# Shaping a nanobody against ARAD1C07722p

The site on ARAD1C07722p posed a mixed chemical problem. A loop with an acidic side chain beside a run of nonpolar ones lay next to a strand with exposed backbone, so a binder had to cover greasy surface while satisfying polar groups.

Target sequence: MAKPSVLFVCVHNAGRSQMAAGYLSHLAGDTIEVRSAGSAPANSINPVVVEAMLEEGIDIRNQKPKILTTDAVQASDVVITMGCGDACPVFPGKRYLDWKLDDPAGEGIDAVRTIRQEIRQRIEGLLELL

Starting nanobody: QVQLVESGGGVVQPGRSLRLSCAASGSTSSLYSMGWYRQAPGKQRELVASIIIGSGITNYADSVKGRFTISRDNSKNTMYLQMNSLKPEDTAVYYCYANRLNEGSLGWNEVEFYWGQGTQVTVSS

Predicted complex (target, then binder):
Amino acid sequence: MAKPSVLFVCVHNAGRSQMAAGYLSHLAGDTIEVRSAGSAPANSINPVVVEAMLEEGIDIRNQKPKILTTDAVQASDVVITMGCGDACPVFPGKRYLDWKLDDPAGEGIDAVRTIRQEIRQRIEGLLELL
Amino acid sequence: QVQLVESGGGVVQPGRSLRLSCAASGSTSSLYSMGWYRQAPGKQRELVASIIIGSGITNYADSVKGRFTISRDNSKNTMYLQMNSLKPEDTAVYYCYANRLNEGSLGWNEVEFYWGQGTQVTVSS
């Protein structure tokens, strides 16, 4: 079986999609190809998000926000949007999810931890479906 | 369901322009996106351009960026492809498409695609 691929998309690719990609890579990165992108990427990853992920032993400091491309969507088996669903192109033969998640931008660590926990739960559920 | 009718294809010389139209009818109120694929003889069908109906965000194949422009008239459910600076490599049957996202089992979106019959574009000297 070909290695399945998952693309996480949010607006800035500095919070939600980076946390999701970090978790999935941490839990299953040797069996699942993981990508992330943003519809309007930020200049750098959210440092509070980096801190929150390090608390879980997941290091995303070197990740850079990236623009969403049609090639990235076409290359992925599963596409998961997080607050930017109407910016994502849709192609035949792909599976799509939309996760309604709070935006961590401008939030302190406690709010980011809450968003992180919701993402963790959704990632664990996703693994049971893949 | 959704019916799509293309028009505007033809034979033109390199460097000239064509404008394709795609009229959508039927159950069009919940469409997610519309766009154009093309298929040259012996090639696989490839995306040319798309527009997301709710946001108006457009996407283009690299081979047509800067030359082709997709637009939509919301009041008429009609989509257009303005093709400028045409090249022999643009020769293909052009297919209009539309899609709908339907909520499926376990929260997954099921994608339903509708296709037009195709219109021939030939660019030759």
């Amino acid at each position: 079986m070909a290695k399945p691929s998952v693309l996480f998309v949010c607006v800035h690719n500095a919070g939600r999609s980076q946390m999701a990609a970090g978790y999935l890579s941490h839990l299953a990165g040797d069996t699942i190809e993981v990508r992330s992108a943003g519809s309007a990427p930020a200049n750098s990853i959210n440092p509070v998000v980096v801190e929150a992920m390090l608390e879980e032993g997941i290091d995303i400091r070197n990740q850079k926000p990236k623009i969403l491309t049609t090639d990235a969507v076409q290359a992925s088996d599963v596409v998961i949007t997080m607050g930017c669903g109407d910016a994502c192109p849709v192609f035949p033969g792909k599976r799509y999810l939309d996760w309604k998640l709070d935006d961590p931008a401008g939030e302190g660590i406690d709010a980011v931890r809450t968003i992180r926990q919701e993402i963790r739960q959704r990632i664990e559920g996703l693994l049971e479906l893949l | 369901q959704v019916q799509l009718v293309e028009s505007g294809g033809g034979v033109v010389q390199p460097g000239r322009s064509l404008r394709l139209s795609c009229a959508a009818s039927g159950s069009t109120s919940s469409l997610y996106s519309m766009g154009w694929y093309r298929q040259a003889p012996g090639k696989q069908r490839e995306l040319v351009a798309s527009i997301i109906i709710g946001s108006g965000i457009t996407n283009y194949a690299d081979s047509v960026k800067g030359r082709f422009t997709i637009s939509r008239d919301n009041s008429k459910n009609t989509m257009y492809l303005q093709m400028n600076s045409l090249k022999p490599e643009d020769t293909a049957v052009y297919y209009c498409y539309a899609n709908r996202l339907n909520e499926g089992s376990l929260g997954w979106n099921e994608v339903e695609f509708y296709w037009g019959q195709g219109t021939q574009v030939t660019v030759s000297s």

Residues are numbered sequentially along each chain, without an antibody numbering scheme. All structures and outcomes here were computed, and none was tested experimentally.

At the start, the binder's Y32 (CDR1) and I52, S55 and I57 (CDR2) met the target loop spanning D86 to P92. CDR3 reached both that loop and the target strand from R95 to D98.

## Step 1: Y32->K + F113->V

With Y32->K + F113->V introduced, the predicted interaction persisted essentially unaltered. The binder's Y32 had touched the target's D86 and V90 and hydrogen-bonded to the C88 backbone. Lysine kept V90 and formed a salt bridge with D86 instead. In CDR3, F113 had covered the target's V90, F91 and P92, whereas valine reached only P92. The salt bridge and new contacts elsewhere may have offset the losses. The starting design was retained.

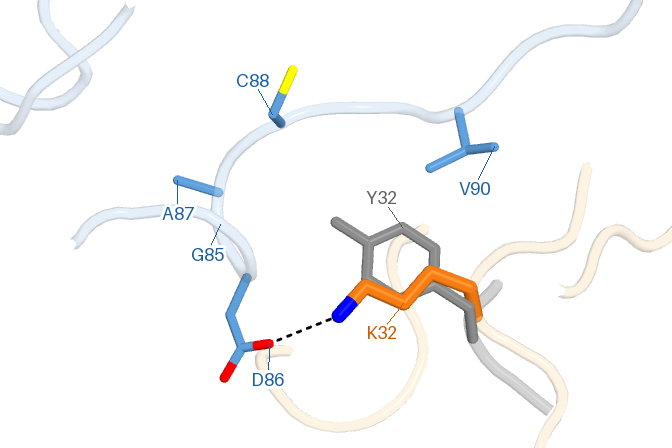
Y32->K near the target's D86, C88 and V90, with the old side chain gray, the new one orange and target residues blue. Each close-up shows one of several predicted models, with close polar atoms joined by dashes; the description keeps to bonds found in a majority of the models.

## Step 2: E112->T

For E112->T, modelled binding was on a par with the best design so far. Neither side chain at this CDR3 position made steady contact with the target, which probably explains the indifference. The change was not kept.

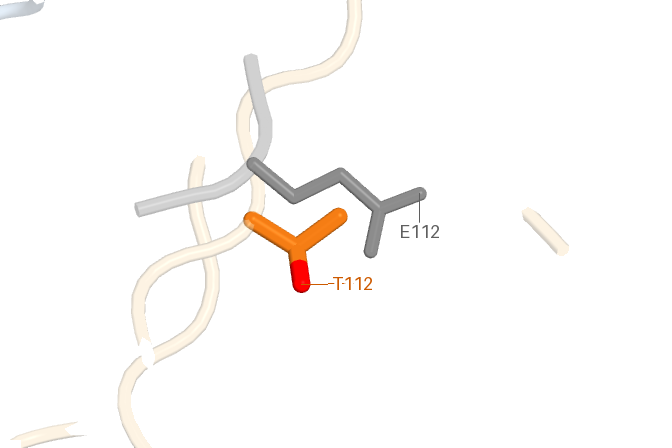
E112->T, with no target residue close enough to draw.

## Step 3: I57->V + G107->S

Predicted binding after I57->V + G107->S deteriorated. The binder's I57 had rested on the target's A87, while G107 in CDR3 grazed the target's Y96 and L97. The variant could not be placed reliably, so its contacts were unknown. Valine's shorter reach or the loss of glycine's flexibility could have been responsible.

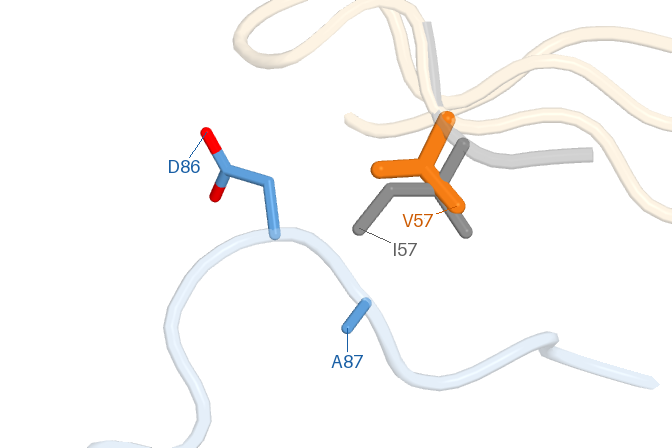
I57->V beside the target's D86 and A87.

## Step 4: Y32->L + W108->F

Once Y32->L + W108->F was introduced, the computed interaction weakened. The binder's W108, in CDR3, had spread across the target's V78, R95, Y96, L97, L126 and L129. Phenylalanine offered a smaller ring, and leucine at 32 had no hydroxyl for hydrogen bonding. No dependable binding arrangement emerged, and neither change could be singled out.

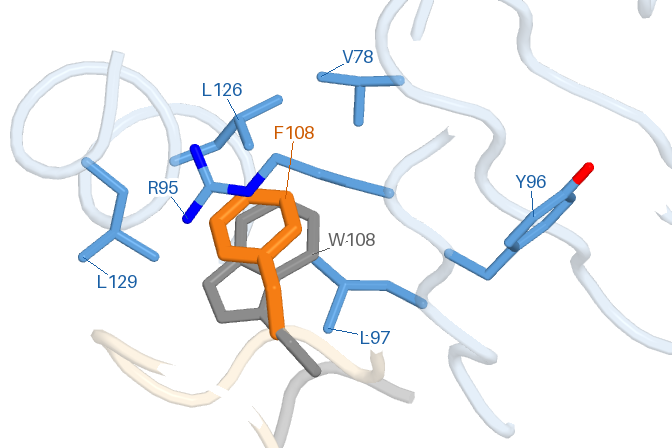
W108->F among the target's V78, R95, Y96, L97, L126 and L129.

## Step 5: Y32->I

Y32->I gave a loss in predicted binding relative to the best design so far. The complex was again too uncertain to read, but this change stood alone. A branched, nonpolar side chain apparently could not replace tyrosine's combination of surface contact and a hydrogen bond to the target's C88.

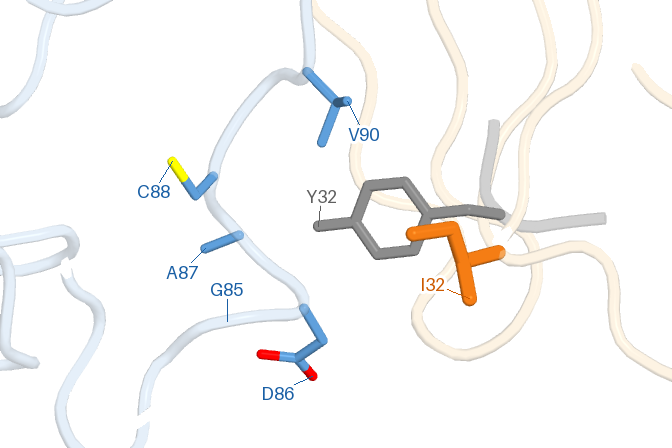
Y32->I beside the target's D86, C88 and V90.

## Step 6: N99->R

Modelled binding after N99->R declined. The binder's N99, in CDR3, had only brushed the target's V90. A long, charged arginine may have been hard to fit beside that nonpolar patch, although no trustworthy placement was available to show this.

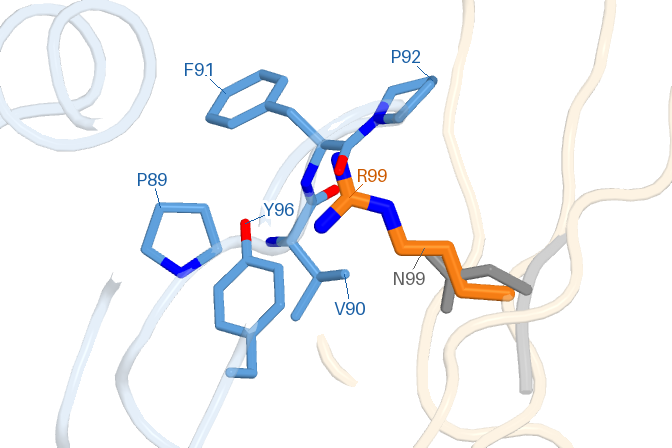
N99->R, laid onto the earlier design's pose, near the target's V90, F91 and P92.

## Step 7: G104->L

With G104->L in place, the predicted interaction strengthened. Neither residue at this CDR3 position steadily touched the target, but the binder's G107 gained a backbone-to-backbone hydrogen bond with the target's D98. Replacing a flexible glycine may have favored a CDR3 shape suited to the strand. This became the best design so far.

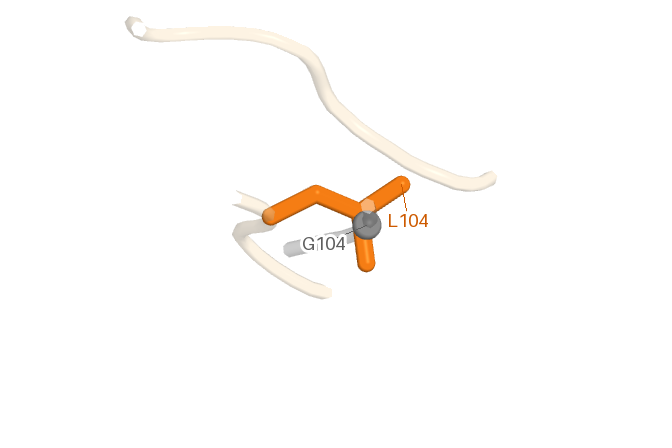
G104->L, with no target residue near enough to show.

## Step 8: S55->Q + F113->N

For S55->Q + F113->N, computed binding fell below the best design so far. The binder's S55 had lain against the target's D86 and hydrogen-bonded to its backbone, while the longer glutamine hardly reached it. Asparagine at 113 kept the target's P92 but gave up V90 and F91. Valine had done likewise in step 1 without a net loss, so the missing serine bond or asparagine's polarity may have mattered more.

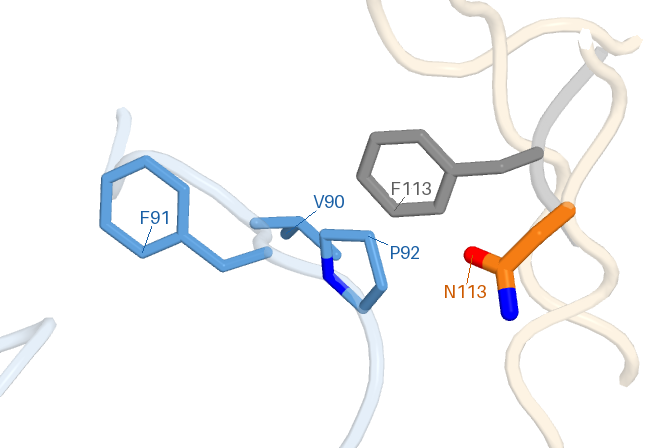
F113->N beside the target's V90, F91 and P92.

## Step 9: G54->S + S55->Y

Predicted binding after G54->S + S55->Y deteriorated sharply. Both CDR2 positions had faced the target's D86, G54 only lightly. The variant's position on the target was unresolved. Enlarging two neighbors may have crowded the turn or disrupted the hydrogen bond from S55.

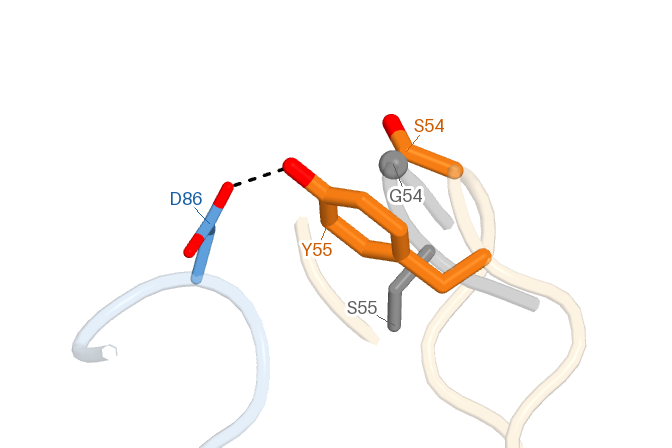
G54->S + S55->Y next to the target's D86.

## Step 10: N102->K + E112->T

Once N102->K + E112->T was introduced, the modelled interaction grew stronger. Neither CDR3 position held a steady target contact before or after, so contacts did not explain the gain. E112->T alone had been neutral, which hints at the lysine, but that test preceded G104->L. Both changes were carried forward.

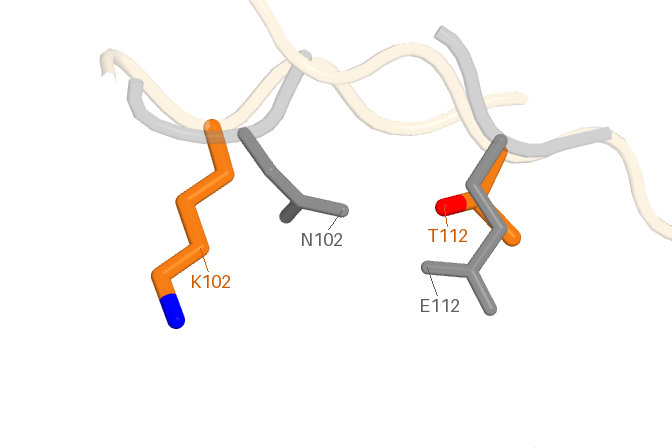
N102->K + E112->T, with no target residue within drawing range.

## Step 11: N109->I

N109->I produced a gain in predicted binding over the best design so far. In CDR3, N109 had contacted the target's Y96 and shared a backbone hydrogen bond with it. Isoleucine preserved both and extended to the target's L97 and D98, while the binder's W108 lost V78 and Y96. A β-branched, nonpolar residue plausibly suited this spot, since it favors an extended backbone and can cover neighboring side chains. The change was kept.

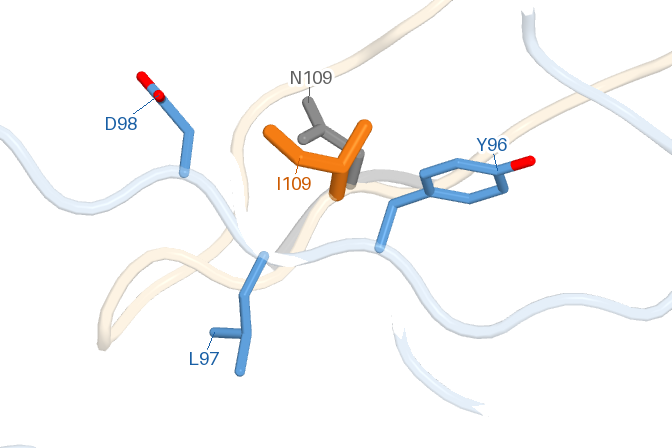
N109->I along the target's Y96, L97 and D98.

## Step 12: W108->F

Computed binding after W108->F remained comparable. Phenylalanine met the same target residues that tryptophan now did: R95, L97 and L129. The smaller ring seemed sufficient, which casts suspicion on Y32->L in step 4, though tryptophan had had more contacts to lose then. W108 stayed.

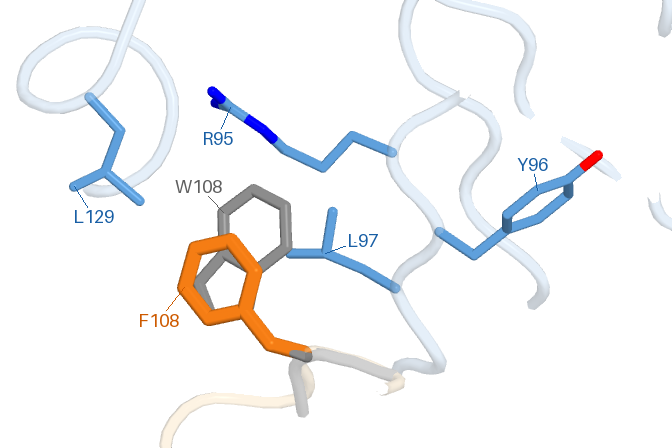
W108->F against the target's R95, L97 and L129.

## Step 13: Y32->F + L101->I

With Y32->F + L101->I introduced, the predicted interaction weakened. Lacking the hydroxyl, F32 kept the target's V90 but lost D86 and the hydrogen bond to C88. In CDR3, L101 had also touched V90, whereas isoleucine made no steady contact. Either loss could have loosened the hold on the target loop.

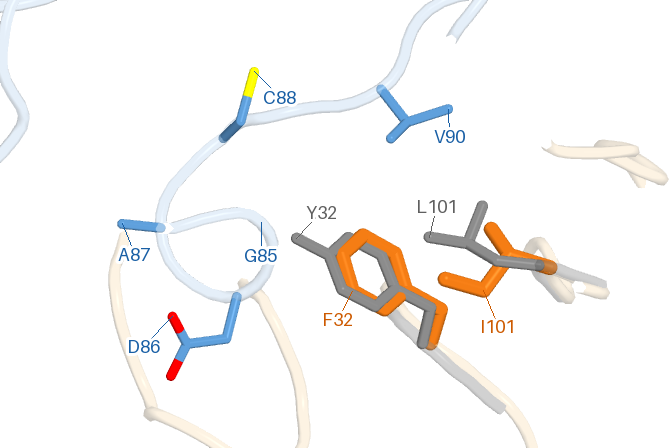
Y32->F + L101->I near the target's D86, C88 and V90.

## Step 14: L101->K

For L101->K, modelled binding came out below the best design so far. Lysine only skimmed the target's V90. The binder's I52 also lost the target's A87, and S55 lost both its contact and its hydrogen bond with D86. Leucine's fit against V90 may therefore have helped seat CDR2 as well.

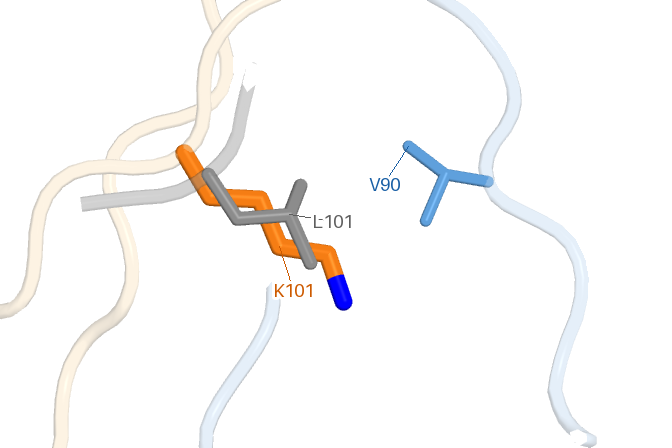
L101->K beside the target's V90.

## Step 15: Y32->A + L106->D

Predicted binding after Y32->A + L106->D worsened. Alanine retained none of tyrosine's steady contacts, and the binder's S55 let go of the target's D86. In CDR3, position 106 grazed the target's L97 as either leucine or aspartate, but the binder's I109 lost L97. The missing tyrosine was a likely cause, although the new charge may have contributed.

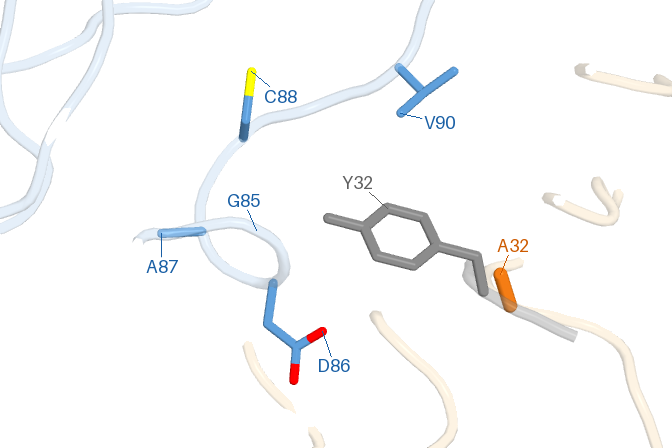
Y32->A beside the target's D86, C88 and V90.

## What this target asks of a binder

The best design overall came from step 11 and carried N102->K + G104->L + N109->I + E112->T. Its predicted binding was far better than the starting design's, with moderate confidence in the modelled interface.

Final sequence: QVQLVESGGGVVQPGRSLRLSCAASGSTSSLYSMGWYRQAPGKQRELVASIIIGSGITNYADSVKGRFTISRDNSKNTMYLQMNSLKPEDTAVYYCYANRLKELSLGWIEVTFYWGQGTQVTVSS

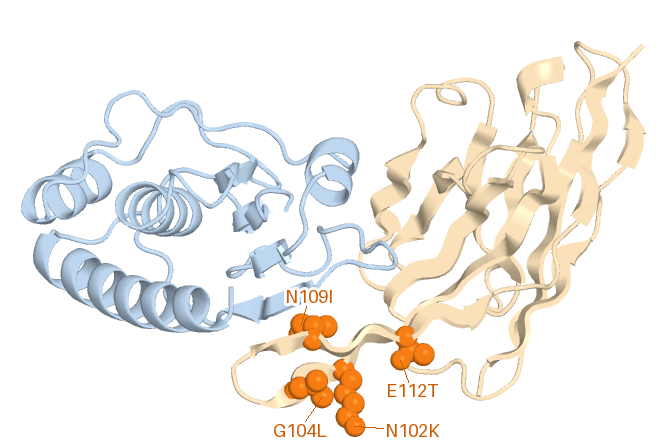
The final complex, with the target pale blue, the binder pale orange and side chains that differ from the start as orange spheres.

Along the target strand, the predictions favored backbone hydrogen bonds from the binder's G107 to D98 and I109 to Y96. A branched, nonpolar side chain suited position 109, and either tryptophan or phenylalanine served at 108. CDR3 positions without steady contacts also mattered, notably leucine at 104.

At the target loop, they favored a residue at binder position 32 that could both reach V90 and make a polar bond. Tyrosine did so, as did lysine in one paired change. Leucine at 101 and F113 covered the target's V90, and the small S55 bonded to the D86 backbone.

The predictions argued against purely nonpolar residues at 32, arginine at 99, lysine at 101 and added bulk around 54 and 55, though several of these were tested only in pairs.